Mutating a minibinder against a Bacteroides P-II family protein

The target is a nitrogen regulatory protein of the P-II family, from Bacteroides.

Target sequence: MKLLVVTSLVECAESVAEMLTHAGVKVFSRTETTGFKEGHRPNMLDNWYGSSNGKFNAMFFFAFTSEESANKMLQAIRDCNIEKKNRFPVRGFILPVESSTYMDGEALPY

Starting binder: GREEQARRFLRSAQRALREMEEDWEEELKEFGEDDEELEDYLQFQEAETQGFLQIILQIAQQILQNN

The predicted pose of the binder on its target:
Amino acid sequence: MKLLVVTSLVECAESVAEMLTHAGVKVFSRTETTGFKEGHRPNMLDNWYGSSNGKFNAMFFFAFTSEESANKMLQAIRDCNIEKKNRFPVRGFILPVESSTYMDGEALPY
Amino acid sequence: GREEQARRFLRSAQRALREMEEDWEEELKEFGEDDEELEDYLQFQEAETQGFLQIILQIAQQILQNN
Repeated sequence: MKLLVVTSLVECAESVAEMLTHAGVKVFSRTETTGFKEGHRPNMLDNWYGSSNGKFNAMFFFAFTSEESANKMLQAIRDCNIEKKNRFPVRGFILPVESSTYMDGEALPY
Repeated sequence: GREEQARRFLRSAQRALREMEEDWEEELKEFGEDDEELEDYLQFQEAETQGFLQIILQIAQQILQNN
């Protein structure tokens, strides 16, 4: 089991969700996060709850999935970034996870 | 135990953060000082960092509590 983390522009969220499904990632969580450049605001809590008043938003996905599906998603991300030539690329990361049974259902207890 | 499992997870997350920072540095080379999208790109980096740190901390806390 692996933790797959994917980030993208908010406007790319539906395309990324389709890519996840096609890669075999059947269950995933998504959320918006906000970046601010100037004048610091300690506002992580404000940024966690959907539409933000920030200038720019990213979409954040995560899923506990198989290594096979996680690797398929990473390849799909590479292919997408090459084809689209985006200056704001989709990114993917795979992290190892050792606690498997509860983690398998915890992110999306369904 | 739990602390060792959490440390291993955090080391993996630290490695992923370093890789993300290297990607940022490479991508920034494509932006000139007067590029209209540079400010948006820097905000994208910040949003990515905040989301990544949030989930990493959440999982580390679960490891420490669930074992």

Nothing here was measured in a lab: the structures are computed, and so is the effect of every mutation.

The first mutant is E27→P. Binder E27, in helix 1, lies against target P89 and forms a salt bridge with target R91. The prediction places this mutant below the starting design, which remains the current lead. Proline only grazes target R87 and R91. It also lacks the backbone NH that a helix needs, so the cost could come from a distorted helix as well as from lost contacts.

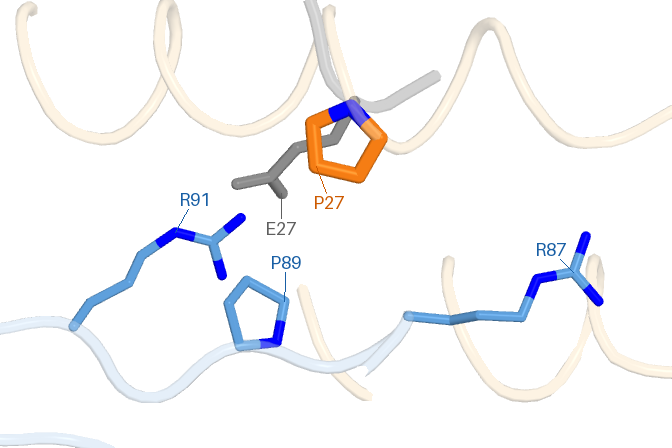
E27→P near target R87, P89 and R91, with the old side chain gray, the new one orange and target residues blue. In every panel, a dashed line is a polar contact in that particular model; the discussion ignores those that don't recur across predictions.

E27→K reverses the charge on the same R91 partner. The variant is predicted to bind about as well, and the lead keeps E27. Lysine hydrogen bonds to the backbone of target N86 and rests on R87 and P89, while binder A47 picks up target N57 and A58. The salt bridge is apparently replaceable, which suggests that proline's trouble lay more in the backbone or in having no substitute contacts.

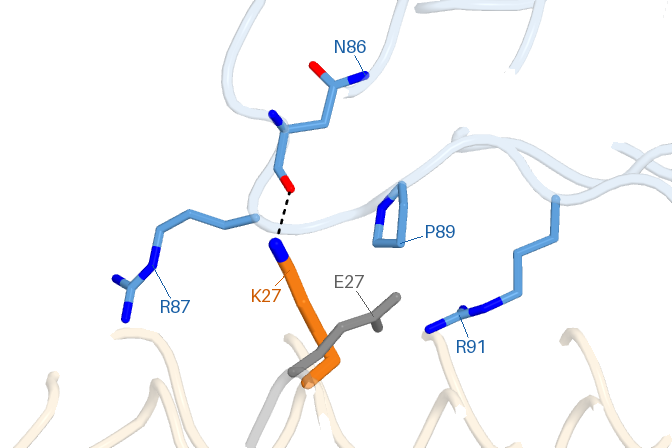
E27→K with target N86, R87, P89 and R91.

I59→V shortens a helix 2 residue that sits on target L3 and F64. Predicted affinity is flat, so I59 stays. Valine hardly reaches either residue, suggesting that close packing at this end of the helix contributes little.

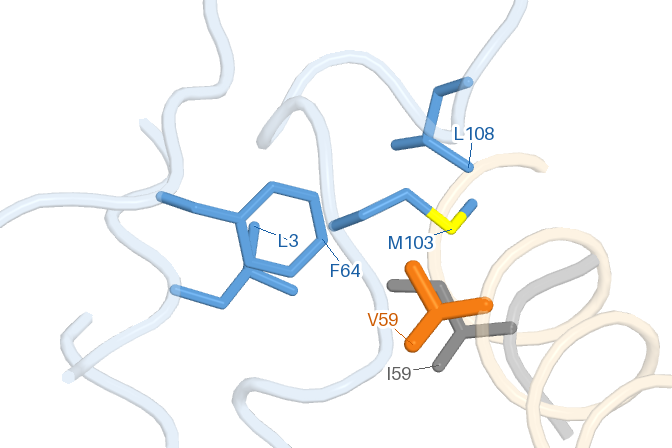
I59→V with target L3, F64, M103 and L108.

Binder F52, also in helix 2, contacts L95 on a target strand. After F52→K, the binder is predicted to bind far more loosely, and the mutation is dropped. The model cannot place this mutant with confidence, so there are no new contacts to read. A plausible explanation is that a charged amine is costly to bury against a nonpolar surface that suits an aromatic ring.

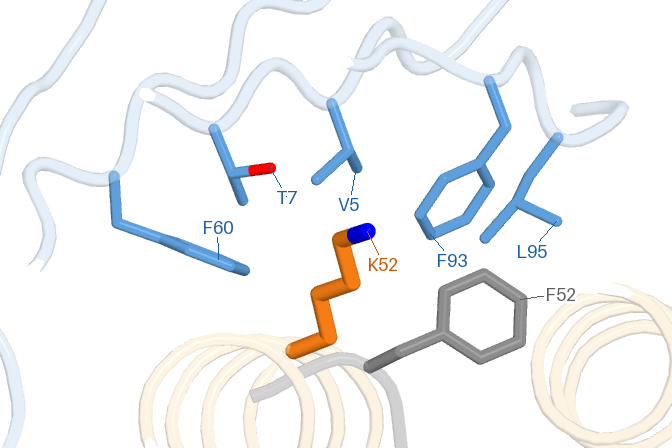
F52→K with target V5, T7, F60, F93 and L95.

Q43→L replaces a helix 2 glutamine lying against target K55 and F56. It is expected to be beneficial for binding, and this mutant becomes the current lead. Leucine keeps both contacts and adds target F36, K37 and G54. Aromatic rings and the hydrocarbon stems of lysines make a fairly greasy site, which probably suits leucine better than a polar amide.

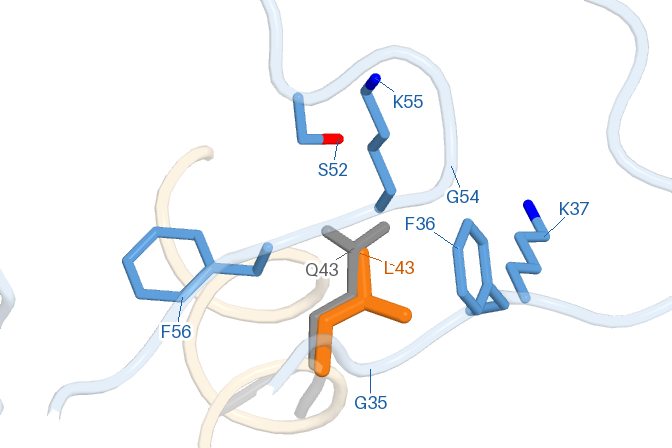
Q43→L among target F36, K37, G54, K55 and F56.

G51→T adds a side chain in helix 2, where the binder's glycine just brushes target T33 and F60. The prediction puts it far below the current lead, so glycine stays. Threonine touches both residues and hydrogen bonds to T33. However, binder A47 loses its backbone hydrogen bond to T33 and its contact with T34, and binder M20 comes off target R91. The added bulk may push the helix away from the target, costing more than the new bond returns.

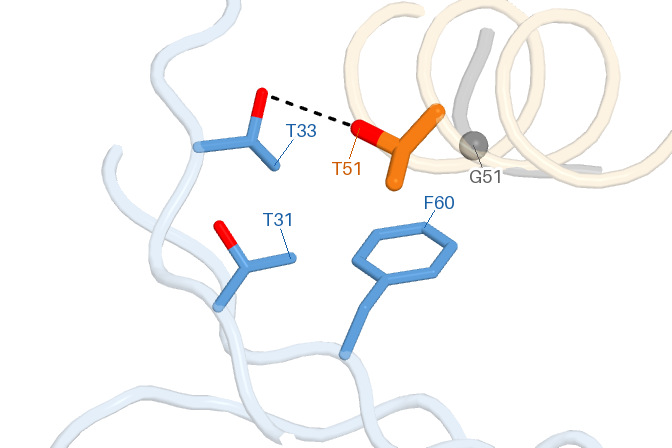
G51→T with target T31, T33 and F60.

D35→E lengthens an acid in the loop between the binder's helices, where aspartate forms a salt bridge with target R87. This variant is a drop, with much weaker predicted binding. Glutamate has the same charge but holds no steady contact with the target. Its extra methylene probably misplaces the carboxylate, or the loop may depend on aspartate for its shape.

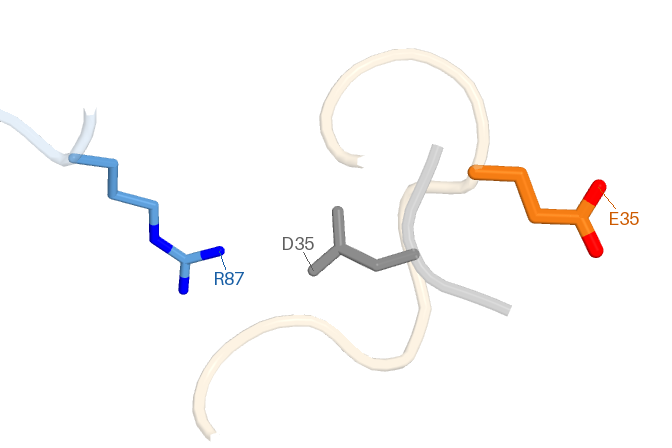
D35→E beside target R87.

S12→A removes the hydroxyl from a helix 1 residue resting on target P96. Computed affinity is essentially unchanged, and the lead keeps serine. Alanine makes the same contact, so the hydroxyl seems to add little.

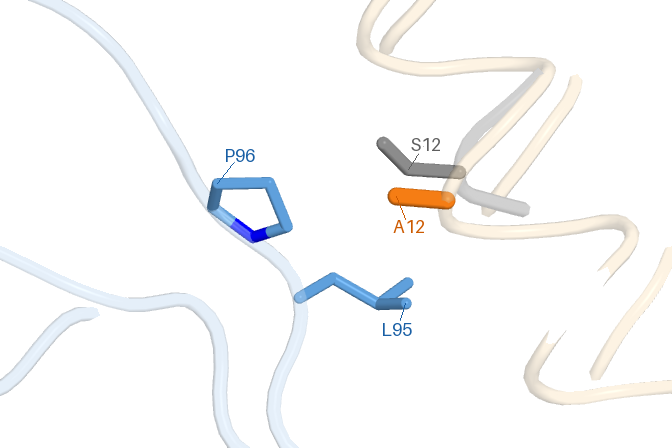
S12→A with target L95 and P96.

Binder E46, in helix 2, lies against target G35. After E46→Q, binding is expected to be far looser, and the mutation is discarded. No reliable bound structure emerges. Glutamine is close to glutamate in size, which points to the charge, but a contact with glycine doesn't explain why that would matter so much.

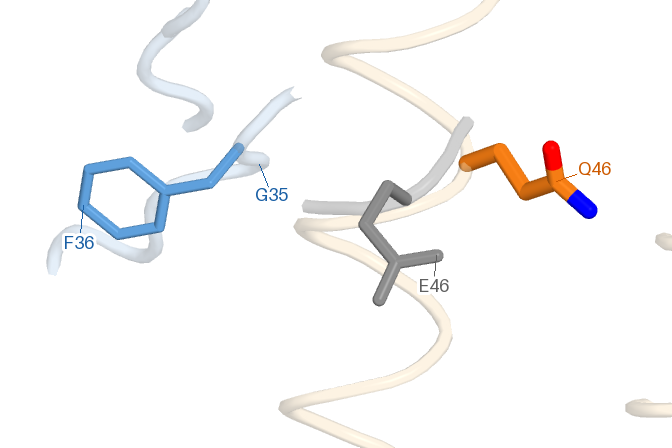
E46→Q laid onto the earlier design's pose, with target G35 and F36.

F9→L swaps out a helix 1 ring that covers target L3 and L95. It is predicted to be detrimental to binding, so F9 stays. Leucine keeps L95 but misses L3. Elsewhere, binder F52 gains target V5 and F93, while binder E48 stops packing against target T7. The smaller side chain probably cannot span the patch, and the rearrangement around it doesn't compensate.

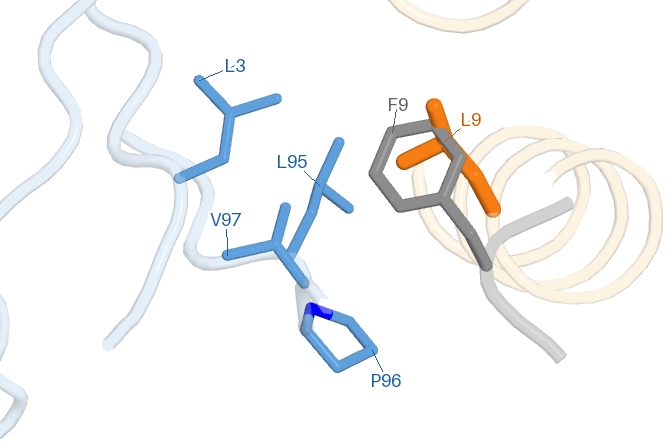
F9→L with target L3, L95, P96 and V97.

G51→Y puts a large aromatic in place of the binder glycine that skims target T33 and F60. It is predicted to fall below the current lead and is not kept. Tyrosine contacts target T31, T33 and F60, but the backbone hydrogen bond from binder A47 to T33 goes, as do the contacts of binder M20 with R91 and binder E46 with G35. Crowding is again the likely cause. Tyrosine costs less than threonine did, though, so size alone cannot set the penalty.

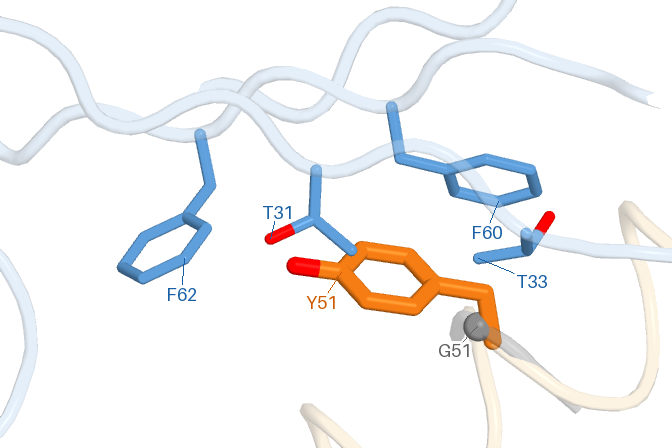
G51→Y with target T31, T33, F60 and F62.

D23→E lengthens a helix 1 acid that only just reaches target R91. This variant is a keeper, predicted to bind better, and the current lead now carries Q43→L/D23→E. Glutamate lies along R91 and forms a salt bridge with it. Binder E48 gives up its packing on that arginine but keeps its own salt bridge. The extra methylene seems to supply the missing reach. The same swap was costly at binder position 35, where aspartate already reached its partner.

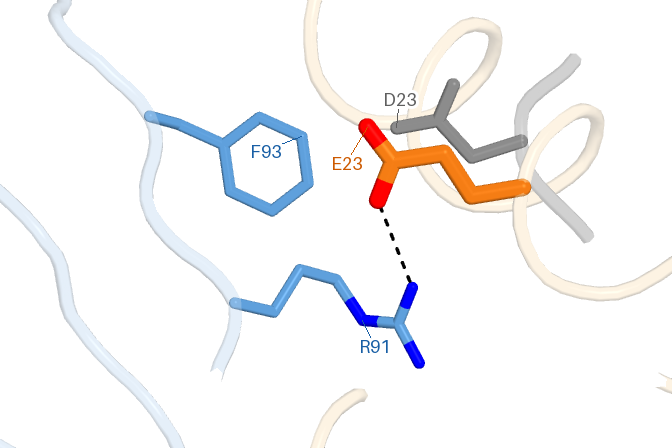
D23→E with target R91 and F93.

L43→Q restores the original glutamine while keeping E23, replacing the leucine that touches target F36, K37, G54, K55 and F56. Predicted affinity falls sharply, so leucine stays. Glutamine holds only F56. Binder F44 loses target F56, binder A16 loses F93, and binder F52 trades L95 for F60. These scattered changes suggest that L43 helps seat the whole binder, and that E23 cannot make up for its absence.

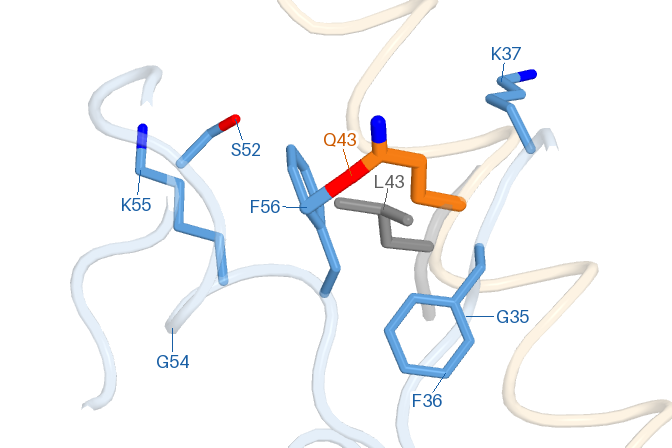
L43→Q among target F36, K37, G54, K55 and F56.

Binder Q50, in helix 2, makes only glancing contact with target T34. After Q50→I, the binder is predicted to bind more loosely, and the lead is unchanged. Isoleucine gets no better hold on T34, while binder A47 loses target A58 and binder F52 loses L95. A nonpolar side chain seems to find nothing to bury against here, and its branching may disturb the helix.

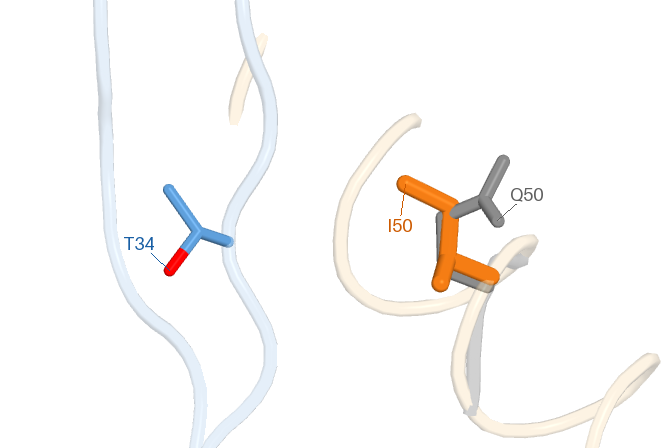
Q50→I beside target T34.

F44→W enlarges a helix 2 ring surrounded by target S8, L9, F56, A58 and F88. The change is modelled as unfavorable for binding and is not carried forward. Tryptophan keeps F56, A58 and F88 but exchanges S8 and L9 for P89 and R91, and binder A16 loses target F93. The larger ring probably cannot sit where phenylalanine does, and shifts toward the arginine.

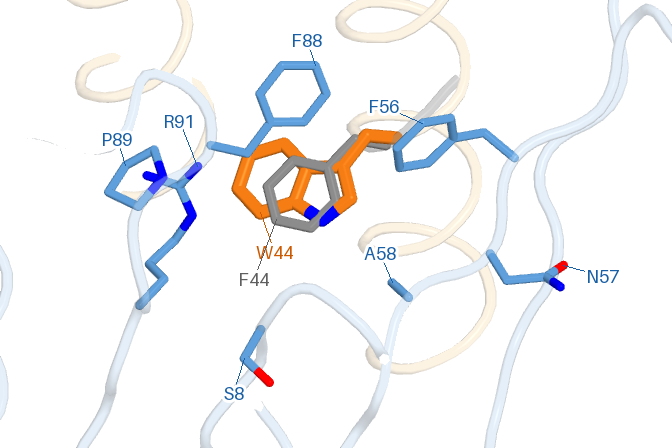
F44→W with target S8, F56, A58, F88, P89 and R91.

G51→P places proline at the binder glycine facing target T33 and F60. The prediction sets it below the current lead, so it is dropped. Proline contacts both residues and binder F52 gains target V5, but binder F9, A16 and A47 lose target L3, F93 and A58, respectively. Proline may bend the helix. Since threonine and tyrosine also fared poorly, the shared explanation is probably that a side chain here interferes with close seating.

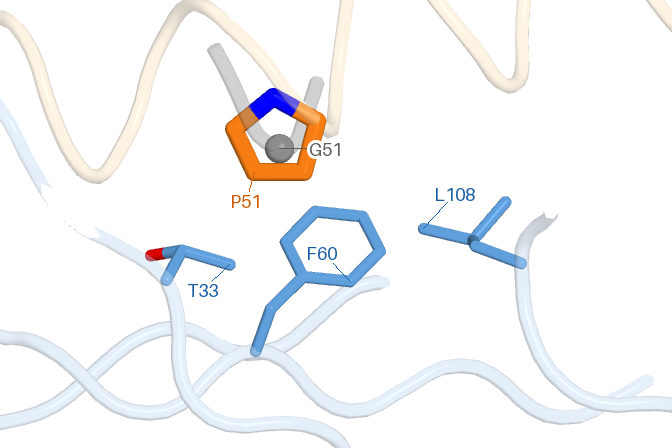
G51→P with target T33, F60 and L108.

Q50→Y puts an aromatic ring in place of the binder glutamine that brushes target T34. This variant is a drop, expected to bind far worse. The model finds no trustworthy placement for it, so the contacts offer no explanation. Together with the isoleucine result, it hints that this position prefers a flexible, polar side chain.

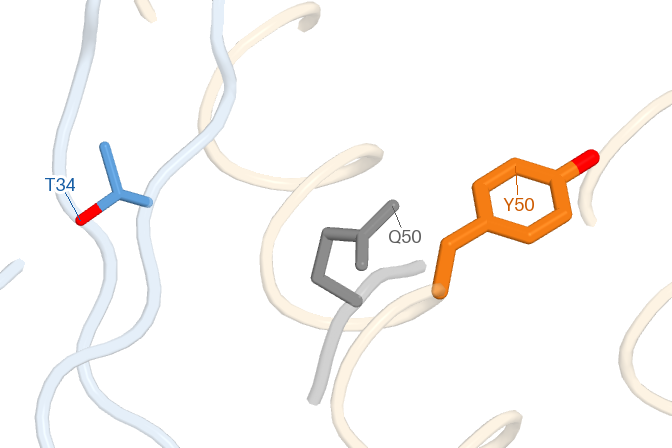
Q50→Y laid onto the earlier design's pose, beside target T34.

The best design overall is Q43→L/D23→E. It is predicted to bind far better than the starting design, and its interface is modelled with confidence.

Final binder: GREEQARRFLRSAQRALREMEEEWEEELKEFGEDDEELEDYLLFQEAETQGFLQIILQIAQQILQNN

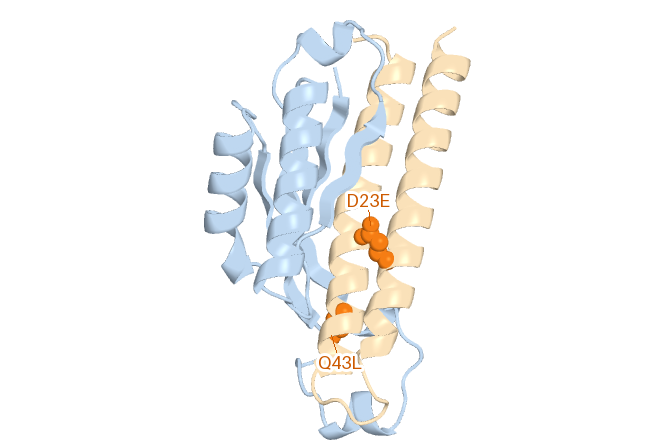
The final complex, with the target pale blue, the binder pale orange and the side chains that differ from the start as orange spheres.

The predictions favor a binder that covers this target's nonpolar patches with closely fitting side chains. That means leucine at binder 43 against target F36, K37 and the G54 to F56 stretch, phenylalanine at 44 between target L9, F56 and F88, and phenylalanines at 9 and 52 on the strand surface around target L95. They also favor acids of the right length for the target's arginines: glutamate at binder 23 for R91, and aspartate at 35 for R87. Glycine is preferred at binder 51, opposite target T33 and F60, as are glutamate at 46 and glutamine at 50, though the reasons for those two are unclear. There is some freedom at binder 12, 27 and 59, which tolerate alanine, lysine and valine, respectively.

The changes the predictions disfavor are proline within the helices, glutamine at binder 43, lysine at 52, a smaller side chain at 9, a larger ring at 44, and added bulk or grease at 50 and 51. A new contact is worth judging by what happens to the rest of the interface, since several mutants gain one locally and still lose predicted affinity.